Student: A phenylalanine sits in a loop between two acidic residues on our target, a glutaredoxin-like protein from Pezizales. How does the starting minibinder meet it?

Target: MPLPRLPVHLTFFSRASCALCTNARQILAQAWERRPFEYVEIDVMTTPEKKWKDAYEFDVPVIHVVPTIGKEAMGDITEEGKKLMHRFSVDEVTSVLEEVAKLRREK

Starting binder: GRPLDLSDPRVRRVWEEILERPDLIRDMRREYGPGVTVEELAAVVISMLVDDMARREGLSAEEAYAIKRALADPAVEFVRRVLQ

Structure prediction before any mutation:
């Protein structure tokens, strides 16, 4: 049976010509293969949402992991969300995903 | 590149910290491996130091971004010098 999707949303902030971002993307793919989750990648240099360039132009790669709660705006981080930056392992990503999934509350 | 502008004392303080830490740059090069560019290492150093200052001093996101932008090109040149 396929593994159920974790009730989390992961936003990956990246930019072109970024070796750390390329590595992070591979790590996120491996984490997804362990347990699927909702995933969006935002290029901070080309996104129409200027706030992400202002926040992360010099900080990518960055991920935000939040519980899937209704239809919240993509990319935003909540009080219950977690952020990882620069370099992270498959195990670190998986641990954060599971931690955030446990915080989910049903309404 | 953007020339270094030290008129803002916050930019000057972070710049001085960068200049004092060639060991940090070398350690990060070793940790991140040979695929990481000078530009990427400089960005990580700026990100870490400016975000730490922003936390301590309560800087807004806009203030932190302005400091990072002021240091981006000078930091690349310094990292290049440290590593070569």
């Amino acid at each position: 049976m396929p593994l159920p999707r974790l009730p989390v949303h992961l936003t990956f902030f990246s930019r072109a010509s970024c070796a750390l971002c390329t590595n992070a993307r591979q790590i996120l793919a491996q984490a997804w293969e362990r347990r699927p989750f909702e995933y969006v990648e935002i290029d901070v240099m080309t996104t129409p949402e200027k706030k992400w360039k202002d926040a992360y132009e010099f900080d990518v790669p960055v991920i935000h992991v939040v519980p899937t709660i209704g239809k919240e705006a993509m990319g935003d981080i909540t009080e219950e969300g977690k952020k990882l930056m620069h370099r992270f392992s498959v195990d670190e990503v998986t641990s954060v995903l599971e931690e955030v999934a446990k915080l989910r509350r049903e309404k | 590149g953007r020339p270094l502008d030290l008129s803002d004392p916050r930019v000057r303080r972070v710049w001085e910290e960068i200049l004092e830490r060639p060991d940090l740059i070398r350690d990060m090069r070793r940790e991140y491996g040979p695929g990481v560019t000078v530009e990427e290492l400089a960005a990580v150093v700026i990100s870490m130091l400016v975000d730490d200052m922003a936390r301590r001093e309560g800087l807004s996101a806009e203030e932190a971004y302005a400091i990072k932008r002021a240091l981006a090109d000078p930091a690349v040149e310094f990292v290049r010098r440290v590593l070569q």

Tutor: That is target F58, and Y65, K68, R69 and A72 of binder helix 4 lie against it. Helix 3 meets target D59, H86 and the stretch from C18 to L20, while helix 2 reaches L20 and R87. Every structure and outcome we discuss is predicted, and none comes from measurement. Each trial modifies the best design so far, the template.

Student: In which direction do the binder replacements Y32K and S47Y push binding?

Tutor: Steeply downward, in the prediction. Binder Y32 rests on target L20 and R87, while binder S47 hydrogen-bonds to target D59 and H86. The variant cannot be placed reliably, so its contacts are unknown. Lysine may repel R87, and tyrosine may be too large for the serine's space.

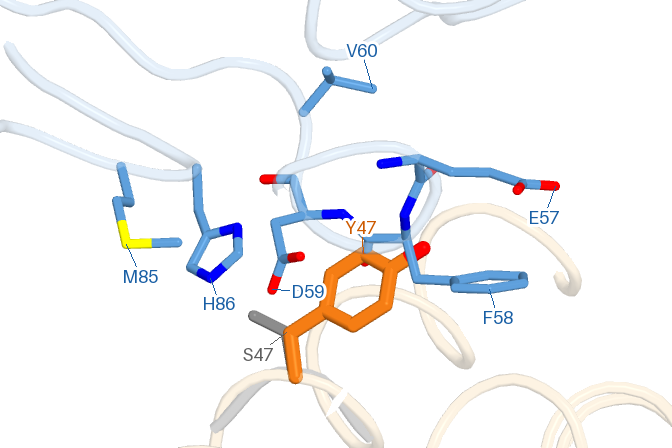
Binder S47Y laid onto the template's pose, with the old side chain gray, the new one orange and target residues, including F58, D59 and H86, blue. These views use one predicted model apiece and draw its polar contacts as dashes; some don't hold up in repeat predictions, and the text doesn't count them.

Student: Should I expect S47N with K68V to leave binding intact, or change it?

Tutor: Expect a large change for the worse. Binder K68 lies against target F58 and forms a salt bridge with target D59. Valine cannot supply that charge, and asparagine may misplace the hydrogen bonds serine makes. No dependable arrangement emerges to check either idea.

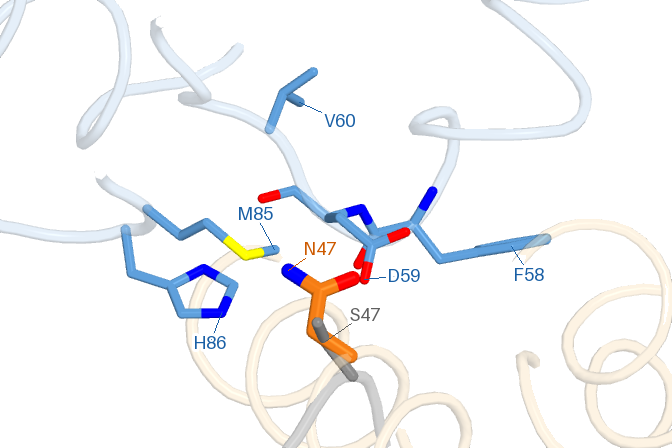
Binder S47N on the template's pose, beside target F58, D59 and H86.

Student: Is complex formation favoured or disfavoured by A43I with K68A?

Tutor: Strongly disfavoured in the model, with no trustworthy placement. Binder A43, in helix 3, only grazes target F58. Isoleucine might crowd that ring, while alanine at binder position 68 gives up the salt bridge.

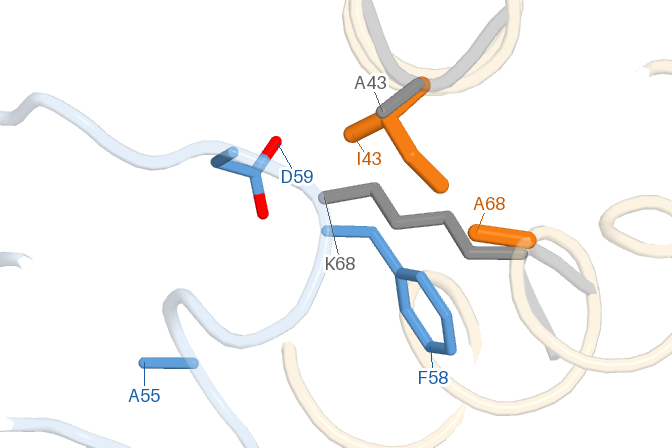
Binder A43I and K68A on the template's pose, near target A55, F58 and D59.

Student: Does K68Y with R69V leave binding unchanged?

Tutor: No, predicted binding drops sharply, and the new geometry is uncertain. Both original side chains lean on target F58. Their replacements suit an aromatic neighbour in principle, but probably serve its acidic surroundings less well than long, positive side chains.

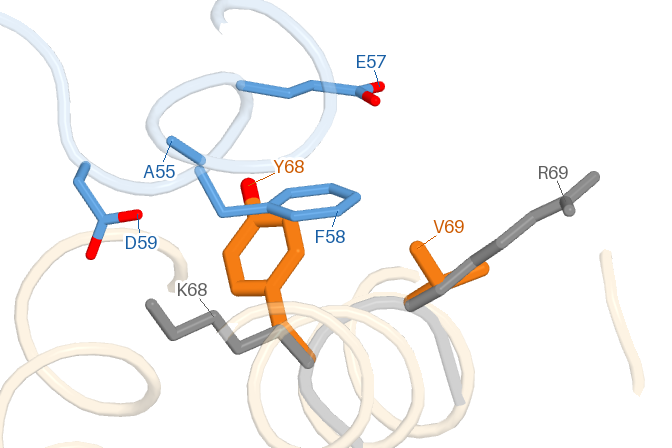
Binder K68Y and R69V on the template's pose, near target E57, F58 and D59.

Student: In the computational model, does V45L tighten or loosen the complex?

Tutor: It tightens the modelled complex greatly, and V45L joins the template. Neither valine nor leucine at this helix 3 position keeps a steady hold on the target, so direct contacts do not explain the gain. Leucine may improve the binder's own packing.

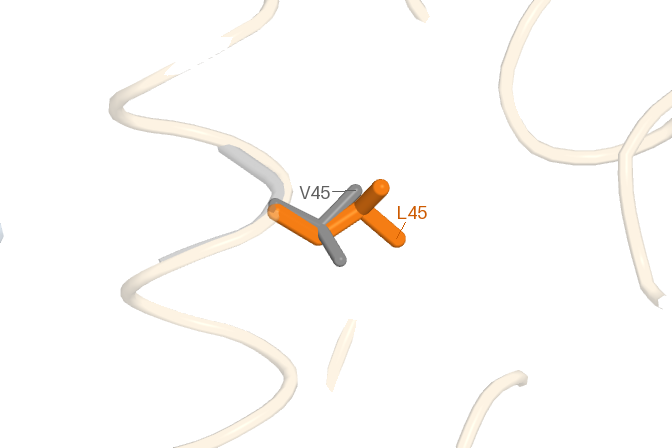
Binder V45L, with no target residue close enough to be drawn.

Student: With L45 in place, which way do S47N and K68E push binding?

Tutor: Far downward, by prediction. The template's S47 and K68 both bond to target D59. The variant has no reliable pose, but glutamate would presumably face that aspartate with a repelling charge. The asparagine's share remains unclear.

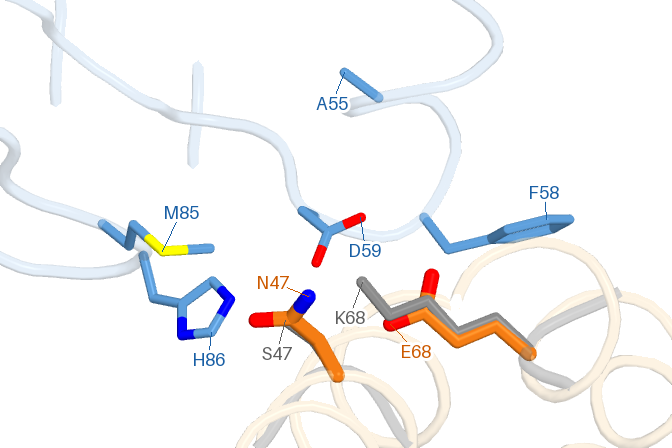
Binder S47N and K68E on the template's pose, near target F58, D59 and H86.

Student: Should E31Q with Y65H leave binding intact, or change it?

Tutor: It is predicted to change for the worse. Binder position 31, in helix 2, keeps its backbone hydrogen bond to target R87. Binder Y65 lies against target D54, E57 and F58 and hydrogen-bonds to E57. Histidine retains all of this except the packing on E57, suggesting that a smaller ring covers the patch less well.

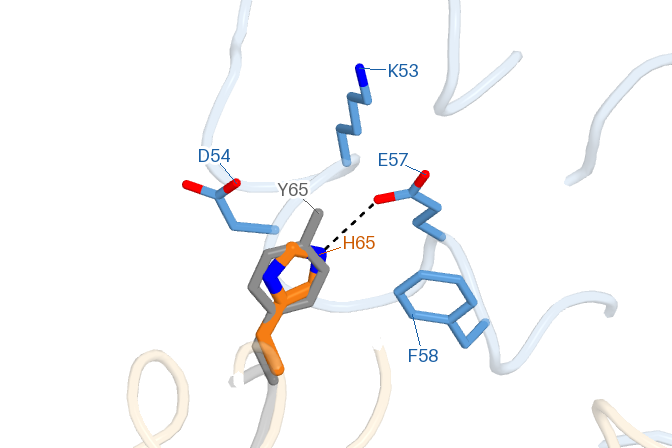
Binder Y65H with target K53, D54, E57 and F58.

Student: Does Y65V alone favour or disfavour complex formation?

Tutor: The model heavily disfavours it. Valine reaches only target D54, losing E57 and F58, and binder I46 also loses the contact it has with F58 in the template. This isolates position 65, where a short, branched side chain apparently cannot do the work of a ring and hydroxyl.

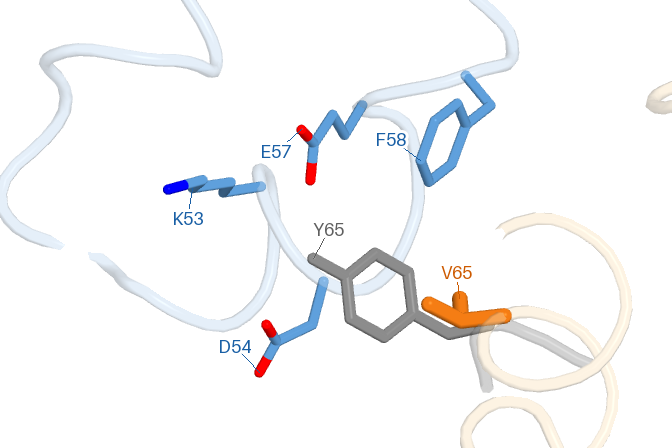
Binder Y65V with target K53, D54, E57 and F58.

Student: Is binding unchanged by Y65H with K68E?

Tutor: No, computed binding falls a long way, and no convincing complex appears. Histidine features in a milder loss when paired with E31Q, so reversing the charge beside target D59 plausibly adds to the damage here.

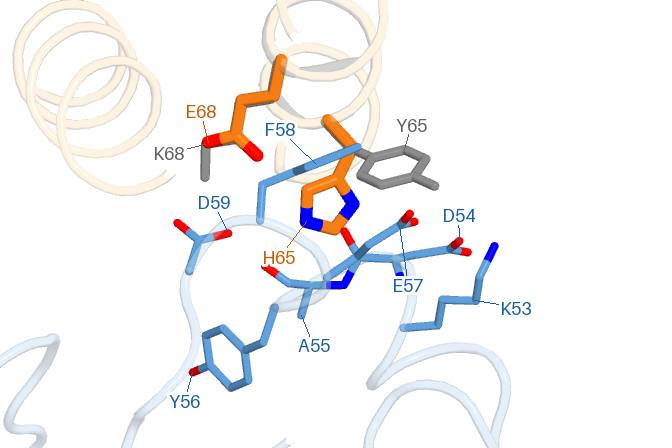
Binder Y65H and K68E on the template's pose, near target D54, E57, F58 and D59.

Student: Do E31R and Y65R tighten or loosen the modelled complex?

Tutor: They loosen it considerably in the model. Binder R65 forms salt bridges with target D54 and E57 but no longer lies on F58. Binder R31 merely brushes target R87, without the backbone hydrogen bond, and binder E40 loses its bond to the backbone of target L20. The new charge pairs apparently cannot offset these losses.

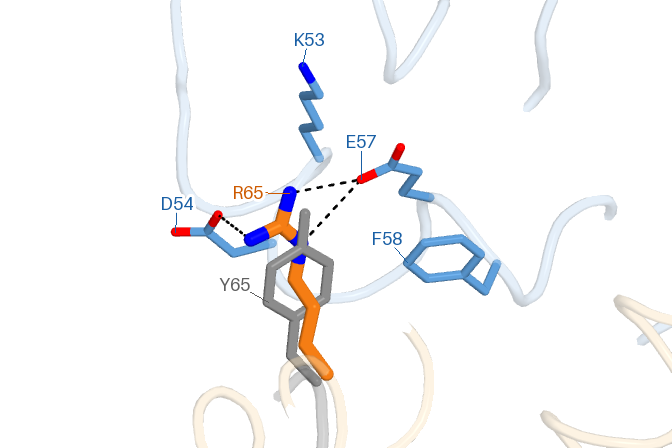
Binder Y65R with target K53, D54, E57 and F58.

Student: In which direction do E40L and Y65K move binding?

Tutor: Sharply downward in the prediction, with the binder's placement unresolved. Binder E40, in helix 3, sits against target C18 and A19 and hydrogen-bonds to the backbone of A19 and L20. Leucine's side chain cannot make those bonds, and lysine lacks the tyrosine's ring, so either could contribute.

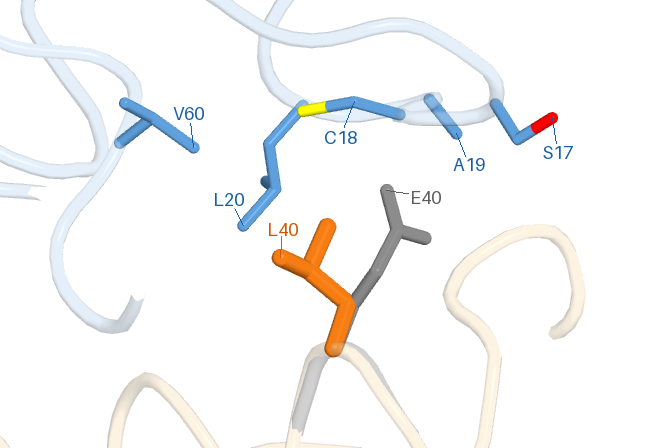
Binder E40L on the template's pose, near target C18, A19 and L20.

Student: Should I expect Y32R to preserve binding, or alter it?

Tutor: Expect it to become much worse. The new contacts cannot be trusted, but this replacement does isolate binder Y32. Its ring lies against target L20 and R87, whereas arginine, like the earlier lysine, brings positive charge to a spot that probably prefers a neutral, flat surface.

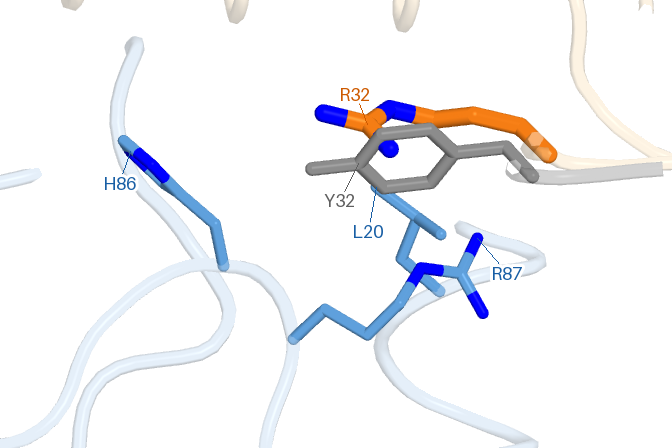
Binder Y32R with target L20, H86 and R87.

Student: Is the complex favoured or disfavoured by V44A with R69I?

Tutor: Strongly disfavoured, according to the model, which settles on no clear arrangement. Binder V44 contacts target H86, and binder R69 contacts target F58. Alanine may leave a gap, while isoleucine sacrifices reach and charge. Their effects cannot be separated.

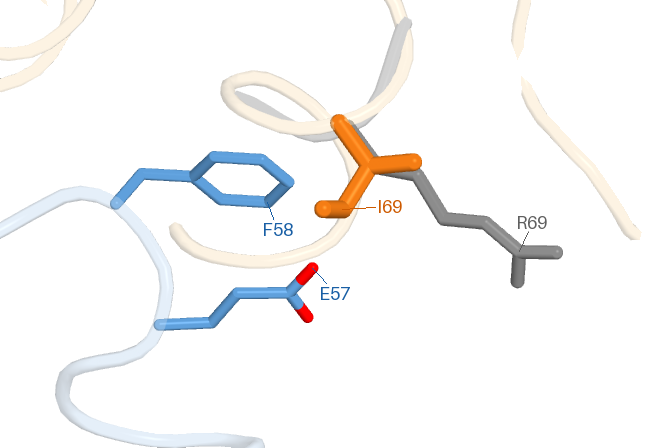
Binder R69I on the template's pose, beside target E57 and F58.

Student: Does E40Q leave binding unchanged?

Tutor: No, predicted binding goes down a great deal. Glutamine keeps the hydrogen bond to the backbone of target A19 but loses the one to L20, and its packing shifts from A19 to L20. Binder A43 and S47 gain contact with target F58, while S47 loses its packing on target D59 and its bond to H86. A negative carboxylate probably suits these backbone NH groups, at the start of a target helix, better than a neutral amide does.

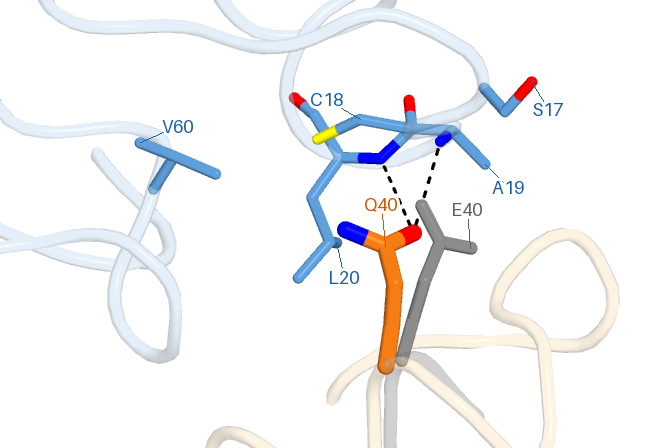
Binder E40Q with target S17, C18, A19 and L20.

Student: In the model, do G35L and Y65L tighten or loosen the complex?

Tutor: The modelled complex is much looser. Binder position 35, in a loop, only skims target A19 either way. Binder L65 still touches target D54 and F58 but loses E57, hydrogen bond included. Binder I46 comes off F58, although binder R69 gains a salt bridge to D54. Hydrophobic bulk seems insufficient at position 65, though losing glycine might also strain the loop.

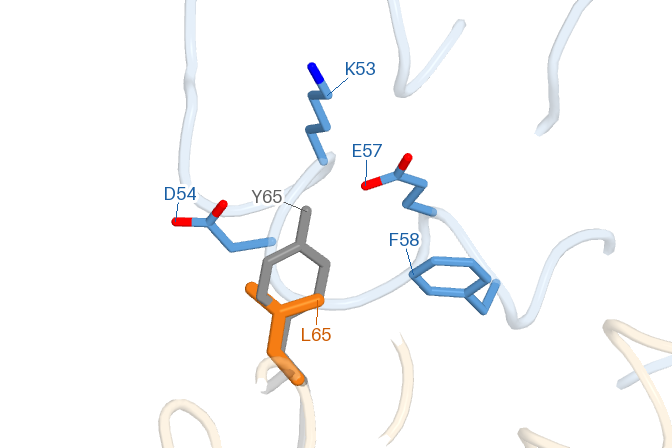
Binder Y65L with target K53, D54, E57 and F58.

Student: Which way does M48A push binding?

Tutor: Far downward, as computed. Binder M48, in helix 3, has only a glancing contact with target H86, and alanine has no lasting one. That hardly explains so large a loss. The methionine's bulk may support neighbouring binder residues.

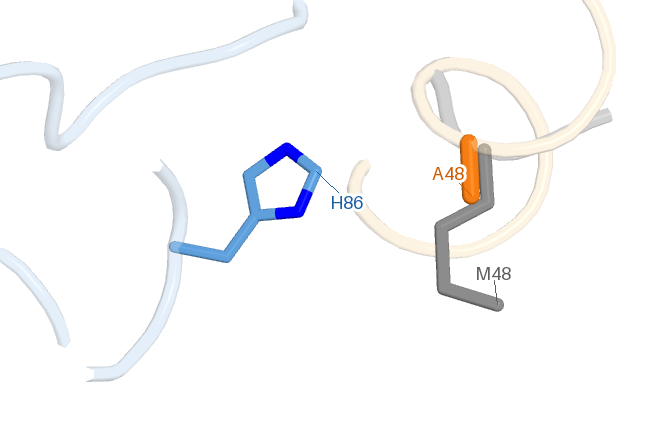
Binder M48A with target H86.

Student: Should A43S with M48I leave binding intact, or change it?

Tutor: It is predicted to change for the better, and both enter the template. Two marginal contacts become real packing, binder S43 against target F58 and binder I48 against target H86. Serine adds a little size, and isoleucine keeps the hydrophobic bulk that alanine lacks. Either or both could account for the gain.

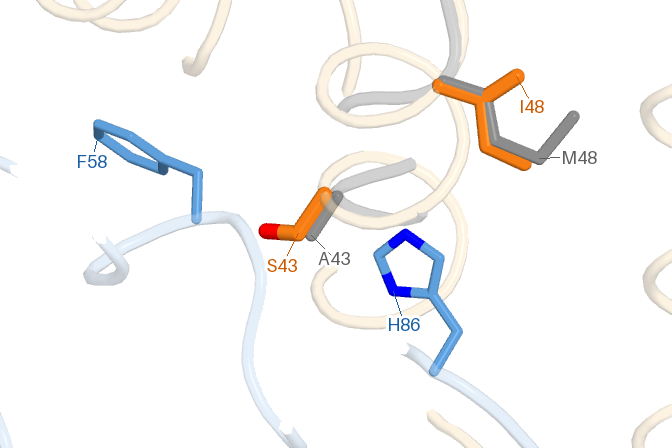
Binder A43S and M48I with target F58 and H86.

Student: Is complex formation favoured or disfavoured by T37S with D51N?

Tutor: Favoured in the prediction, and both are kept. Binder position 37, in a loop, has no persistent target contact before or after. Binder D51, in helix 3, holds a negative charge near target D59, and asparagine exchanges that likely repulsion for a hydrogen bond. This is the more plausible cause, although no trial separates the two.

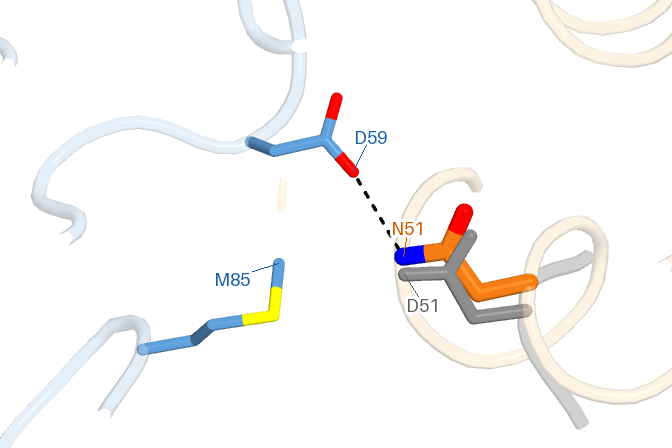
Binder D51N with target D59 and M85.

Student: Which design comes out best overall?

Tutor: The one carrying T37S, A43S, V45L, M48I and D51N. It is predicted to bind far better than the start, and its interface is modelled with confidence.

Its sequence is: GRPLDLSDPRVRRVWEEILERPDLIRDMRREYGPGVSVEELASVLISILVNDMARREGLSAEEAYAIKRALADPAVEFVRRVLQ

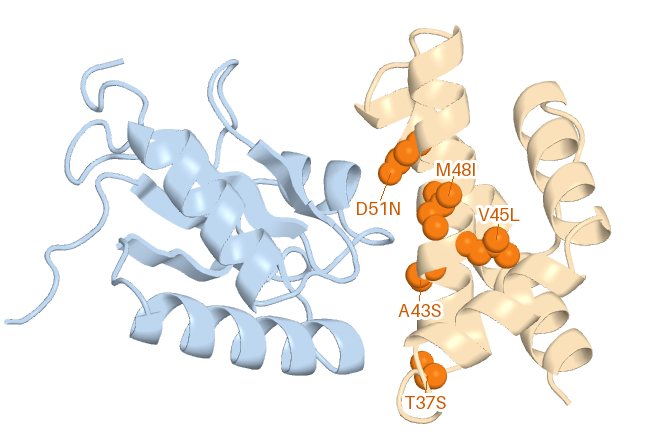
The whole final complex, with the target pale blue, the binder pale orange and side chains that differ from the start as orange spheres.

Student: So what does this target want from a binder?

Tutor: The predictions favour surrounding target F58 with binder S43, I46, Y65, K68, R69 and A72 while satisfying the acids beside it. Position 65 does best with an aromatic ring that also hydrogen-bonds, here to target K53 and E57. Long, positive side chains at 68 and 69 pair with target D59 and E57, and neutral, polar S47 and N51 bond to D59, though these four positions change only alongside others.

Elsewhere on the binder, the predictions favour a carboxylate at 40 for the backbone of target A19 and L20, tyrosine at 32 against target L20 and R87, hydrophobic side chains at 44 and 48 against target H86, and leucine at 45 despite its lack of steady target contact. They argue against negative charge near target D59, positive charge at binder position 32, neutralising 40, trimming 48 to alanine, and giving up the ring at 65.